Target, hypoxanthine phosphoribosyltransferase from a Cloacimonadota bacterium: MDIYDNFFEPLISEKEILKRCEELGALITEKYKEDGLVAVGILRGCTLFYTELVKHIHCPLVFDFMFVSSYGNEMVSSGVVKIEKDLETNIKNKHVLLIDDIIDTGKTLANLKEMLQARNPKSIEFCTMLDKKAKRESFVDVKFSAFDIDDCFVVGYGLDYKQFYRNMPFIGKLIDGKQPELDKFLEKFE

Starting design, a 66-residue minibinder: NEVIRRLRERGKNRMALIFESFLRGVRLSNPDGKPTKEELREFLEFLKKTFPNYVKEFERILEELQ

Structure prediction before any mutation:
Amino acid sequence: MDIYDNFFEPLISEKEILKRCEELGALITEKYKEDGLVAVGILRGCTLFYTELVKHIHCPLVFDFMFVSSYGNEMVSSGVVKIEKDLETNIKNKHVLLIDDIIDTGKTLANLKEMLQARNPKSIEFCTMLDKKAKRESFVDVKFSAFDIDDCFVVGYGLDYKQFYRNMPFIGKLIDGKQPELDKFLEKFE
Amino acid sequence: NEVIRRLRERGKNRMALIFESFLRGVRLSNPDGKPTKEELREFLEFLKKTFPNYVKEFERILEELQ
């Protein structure tokens, strides 16, 4: 199948992603070289970006991960999160970098930051592969961003649609008008 | 945890989630997994800055559990 039957055109190539991870890794290294950091990936979407990025962070670094979900009805609109898999690392007096695949409204990350601040970290900053600034509804200072993108339907490099396409080695944009055909195609595998 | 149970009974679900996060940190940092008086004070100061509307309810529950 040609990247699962040609619903997505390339937007950001693997080569561009790898080069950007080198650049961000150097910037992150410079910021945290004195004290090190706890690099926290937000599952599941962070996985490809996280694993490439951390190889370029050349200072003491601890891996950890979180899996968060939104609550059902009322809590979804406020961005309140449920922590399904929490940190194993004691972050008290540690620098924490939250690494996510995409940030759009910022509500989920803002709420997660508030919850983690109750553990008295030395700092919490955000790093994202994709930043949809036009969708922003909460103030969130994204310290490190790989790519700014417009409000478009994207998948790949960890980012999914219905859990599919995370393994696509580049970021693709949905071809205009193809969503009904995409949804029909995916039903076969659901 | 009794604090979390009472918060949920009173419909304070967001406060319960925040206290659960605090307790997770305590369990990772402390040998017995229990917050010290100083850590509870630090949590109260955090609430005063970030969620001031939760402070009285948290203090009330702590008094109930003495």

The site combines a target helix, including Asn111 through Arg119, with loop residues such as Tyr71, Val80 and Asp86 through Asn90. The binder lays its second helix across both, with support from its third. Every structure and outcome here is computed rather than measured.

One would expect the E39D mutant, compared with the starting design, to bind more tightly. Binder residue 39, in the third helix, forms a salt bridge with target Lys92 at either side-chain length, so the contacts do not explain the gain. Asp39 is carried forward.

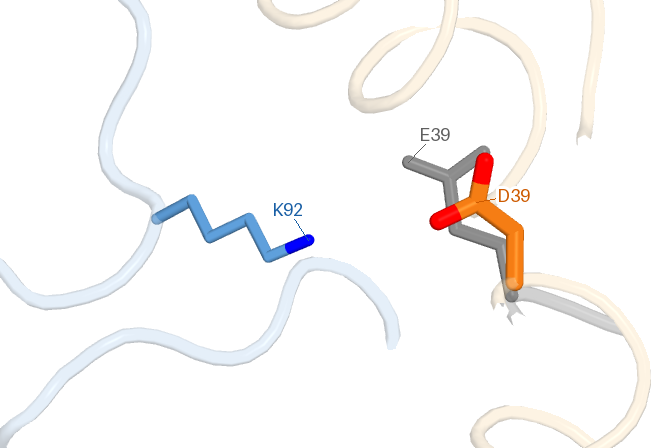
E39D beside target Lys92, with the old side chain gray, the new one orange and target residues blue. Each close-up shows one of several predicted models, with close polar atoms joined by dashes; the text follows the consensus of the predictions, so the two can differ.

The way I read the prediction, R14K/F22I is a large loss for binding. In the binder's second helix, Arg14 hydrogen-bonds to target Asn111 and pairs with Glu114, while Phe22 grazes Ala118. The mutant cannot be placed reliably on the target, and neither mutation can be singled out.

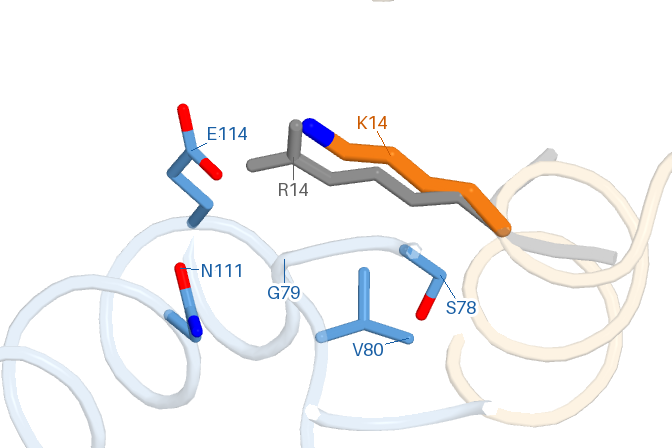
R14K near target Val80, Asn111 and Glu114.

With S29D, predicted affinity falls. Binder Ser29, late in the second helix, only brushes target Asn90 and Lys92, whereas aspartate hydrogen-bonds to Asn90. Binder Arg24 gains a salt bridge with Asp86 but loses its Leu87 backbone bond and Arg119 packing, and binder Asp39 loses Lys92. The new bond seemingly costs more than it brings.

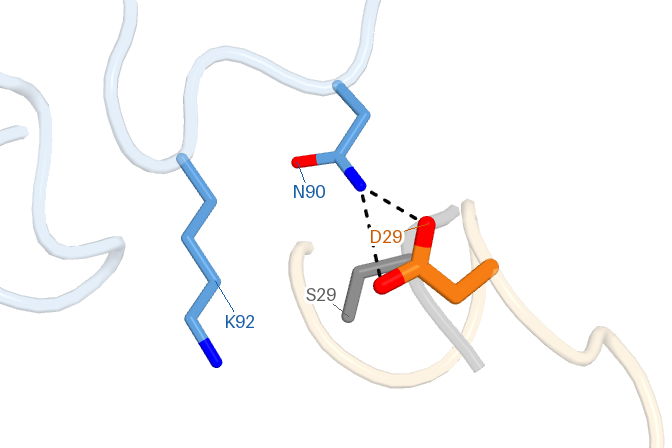
S29D near target Asn90 and Lys92.

Swapping in N13S/R14Q/L28I is predicted to leave a weaker binder. Serine gives up binder Asn13's packing on target Tyr71, and Ile28 packs on Glu88 and Asn90 as leucine does. Neutral Gln14 trades the Asn111 bond and Glu114 salt bridge for a hydrogen bond to Glu114. That may contribute, though binder Arg24 also loses its Leu87 bond again.

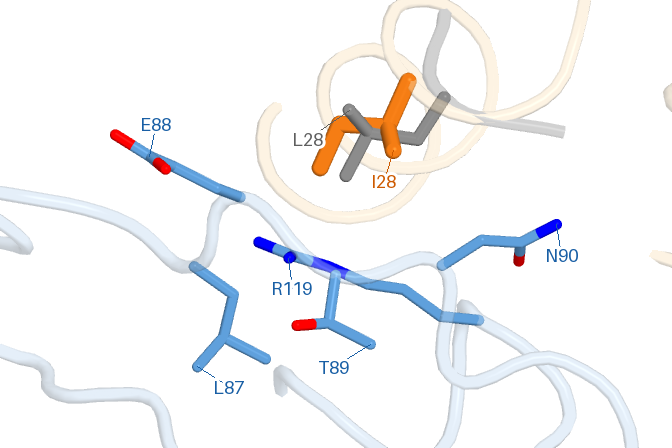
L28I beside target Leu87 through Asn90.

One would expect L17N/R24Y to bind more tightly than the best design so far. At binder position 17, leucine's packing on target Tyr71 gives way to an asparagine that hydrogen-bonds to the Val81 backbone and packs on Met115. Tyr24 keeps arginine's packing on Asp86 and Arg119 and its Leu87 backbone bond, without placing a positive charge beside Arg119. Either change could account for the gain, and both are carried forward.

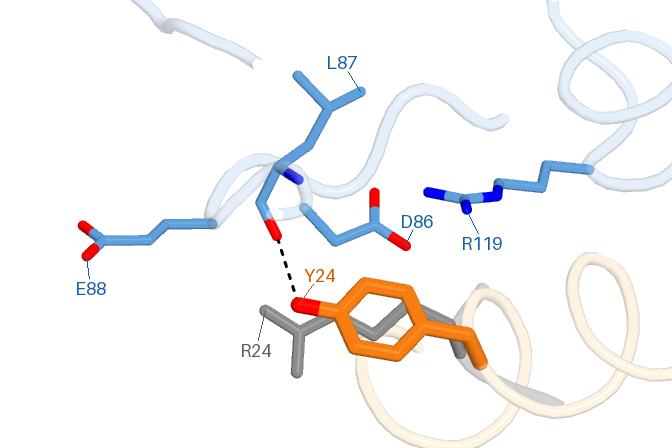
R24Y among target Asp86, Leu87 and Arg119.

As modelled, S29E/K34I is a large loss for binding. Binder Ser29 only skims target Asn90, and loop residue Lys34 has no lasting target contact, yet the mutant finds no reliable placement. Those sparse contacts leave the result unexplained.

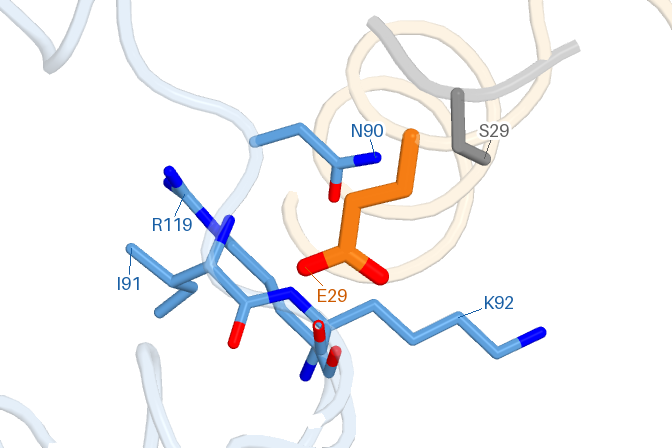
S29E, overlaid on the earlier design's pose, near target Asn90 and Lys92.

With R14Q/F22V/D39P, predicted affinity falls sharply. Binder Gln14 packs on target Val80 and hydrogen-bonds to Glu114 and the Asn111 backbone, but the salt bridge is gone. Val22 still grazes Ala118, and Pro39 drops what is by now a faint Lys92 contact. The lost charge could matter, as could proline, which lacks the backbone NH that helices use.

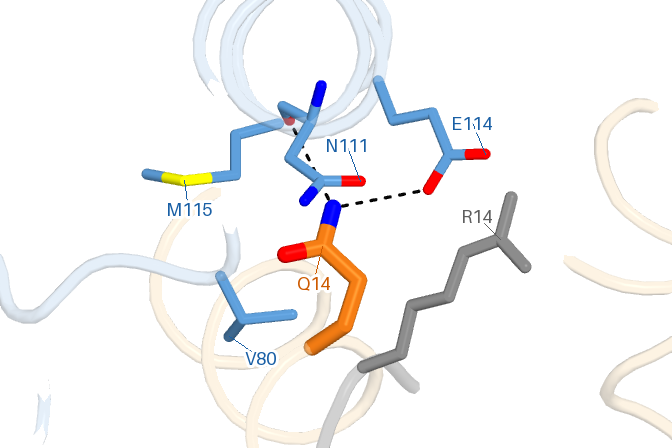
R14Q near target Val80, Asn111 and Glu114.

Swapping in S21T/Y24R is expected to leave a much weaker binder. Binder Ser21 hydrogen-bonds to the target's Met115 backbone and to Arg119. Threonine loses both bonds, keeping only Met115 packing and a backbone bond to Arg119. Arg24 trades tyrosine's contacts for a salt bridge with Asp86, and binder Asn17 loses Val81 and Met115. Threonine's extra methyl may crowd this spot, though it is not tested alone.

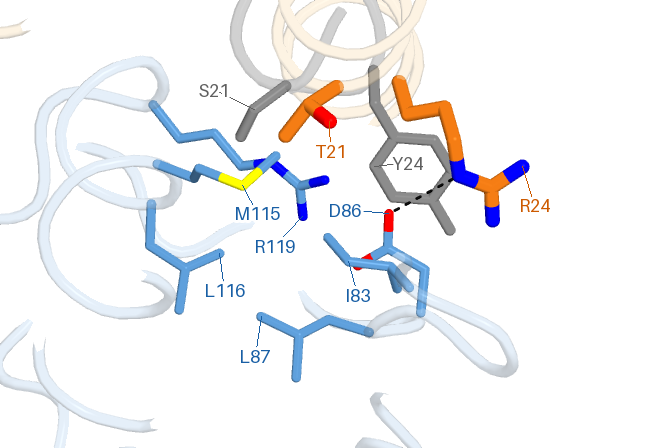
S21T and Y24R near target Asp86, Met115 and Arg119.

One would expect S21I/Y24Q/F46Y to bind far more weakly than the best design so far. Binder Ile21 reaches target Ile83 but has no hydroxyl for serine's bonds, and Gln24 keeps only the Arg119 packing. Tyr46, in the third helix, adds a bond to the Glu114 backbone, while binder Asn17 again loses its contacts and Arg14 its salt bridge. Positions 17, 21 and 24 may work as a unit.

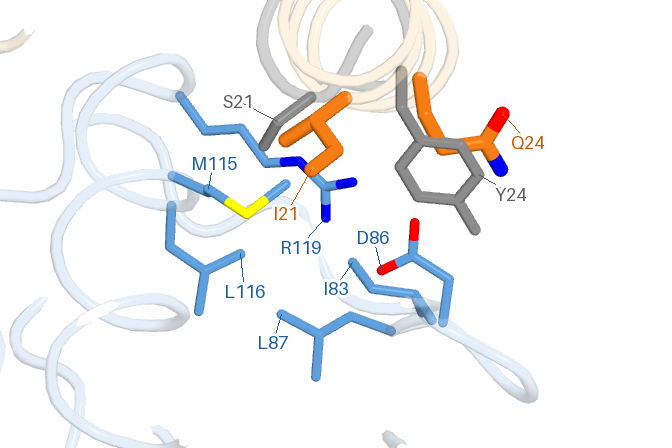
S21I and Y24Q near target Ile83, Met115 and Arg119.

The way I read the prediction, N13P is a non-event for binding. Neither asparagine nor proline makes a lasting target contact from binder position 13 here. Proline is probably tolerated because it sits near the start of the helix. The design keeps Asn13.

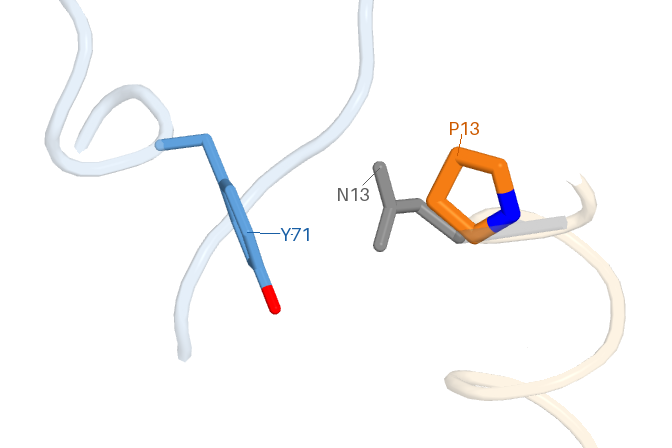
N13P near target Tyr71.

With S29R/E42K, predicted affinity drops steeply. The binder adopts a different pose, in which Arg29 leaves target Asn90 to pair with Glu114, and Lys42 grazes Phe139 instead of Lys92 and Asn120. Both mutations add positive charge, which may disfavor the original placement near target Lys92.

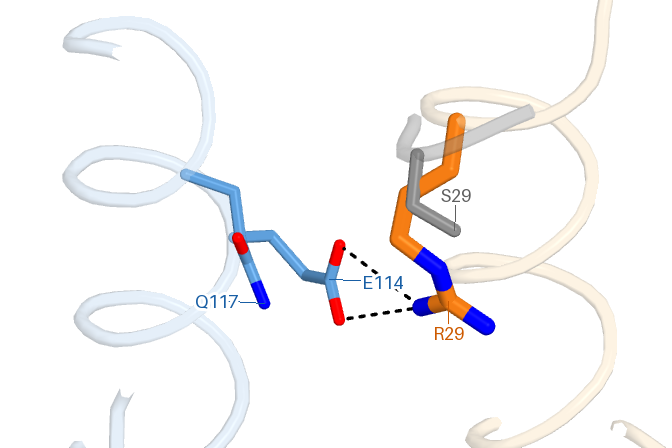
S29R near target Glu114 and Gln117, with the old binder overlaid on the new pose.

Swapping in F22L is predicted to leave a weaker binder. Both side chains only skim target Ala118, so the contacts offer no explanation. The ring may instead support the binder's own fold.

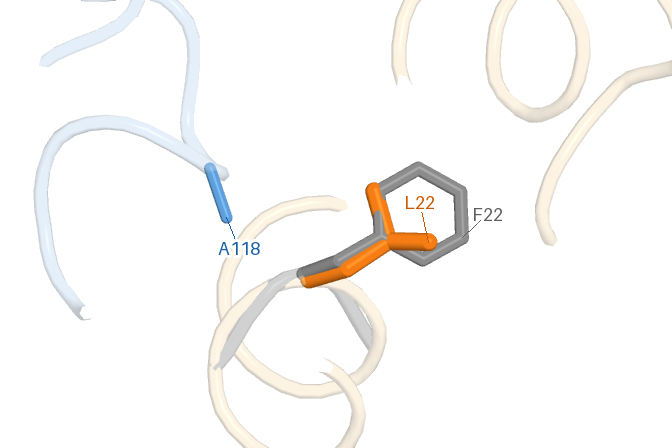
F22L beside target Ala118.

One would expect F22K/G25D/S29Q to bind far more weakly than the best design so far. Binder Lys22 and Asp25 turn faint contacts into packing on target Ala118 and Arg119, while Gln29 still brushes Asn90. However, binder Tyr24 loses Arg119 and Leu28 loses Asn90. The added bulk may displace these neighbors, and losing Phe22 may cost something too.

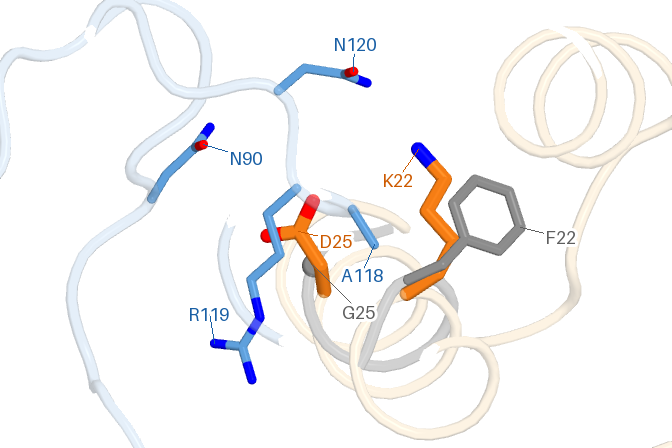
G25D and F22K near target Ala118 and Arg119.

As modelled, N13P/M15L/L28Q is a gain for binding. Binder Pro13 now packs on target Val80, and position 15 stays out of contact. Gln28 keeps leucine's packing on Asn90 and adds hydrogen bonds to the backbone of Leu87, Glu88 and Thr89, while binder Ser29 gains a bond to Asn90. An amide suits exposed loop backbone, and N13P alone made little difference, so Gln28 is a plausible but unproven cause. All three are carried forward.

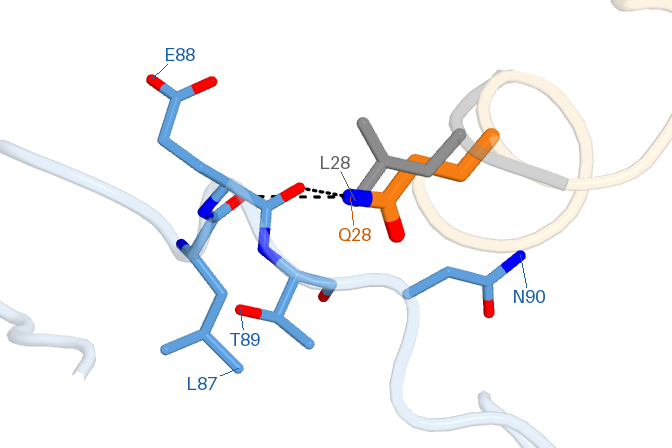
L28Q beside target Leu87 through Asn90.

With I18V/F51Y, predicted affinity holds about steady. Binder Val18 and loop residue Tyr51 pack on target Glu114 as their predecessors do. Tyr51 adds a hydrogen bond to Gln117, which may merely replace bonds to water. Neither mutation is kept.

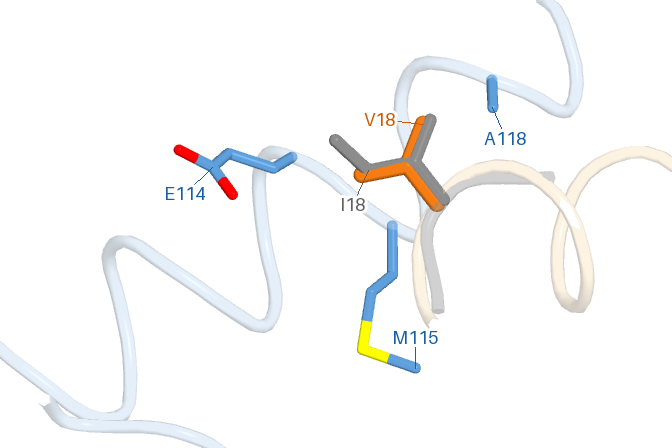
I18V near target Glu114, Met115 and Ala118.

The best design overall carries N13P/M15L/L17N/R24Y/L28Q/E39D. It has a confidently modelled interface and is predicted to bind far better than the starting design.

Final design: NEVIRRLRERGKPRLANIFESFLYGVRQSNPDGKPTKEDLREFLEFLKKTFPNYVKEFERILEELQ

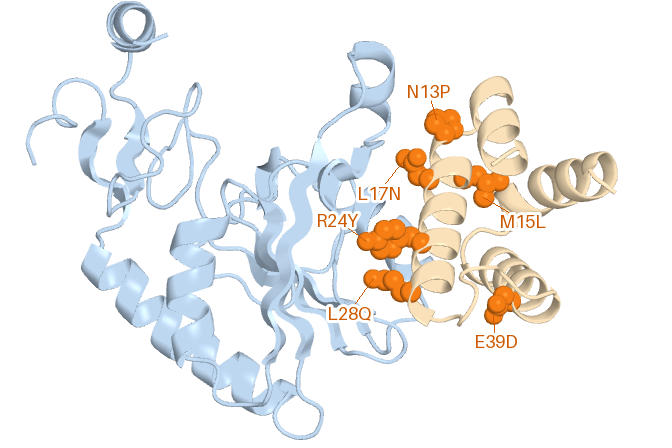
The final complex, with the target pale blue, the binder pale orange and side chains changed from the start as orange spheres.

The predictions favor a binder whose second helix meets this target's exposed backbone with neutral polar side chains: Asn17 for Val81, a small Ser21 for Met115, Tyr24 for Leu87, and Gln28 for Leu87 through Thr89. Binder Arg14 supplies the positive partner for target Glu114, while Pro13, Ile18, Phe46 and Phe51 pack along Val80 and the target helix. The predictions also favor Phe22, Ser29 and Asp39, although the first and last contribute little direct contact.

The clearest things to avoid are aspartate at binder position 29 and leucine at 22, each unfavorable alone. Mutants with several changes also caution against branched side chains at 21, losing the arginine at 14, positive charge beside target Arg119, and larger side chains at 25 and 29.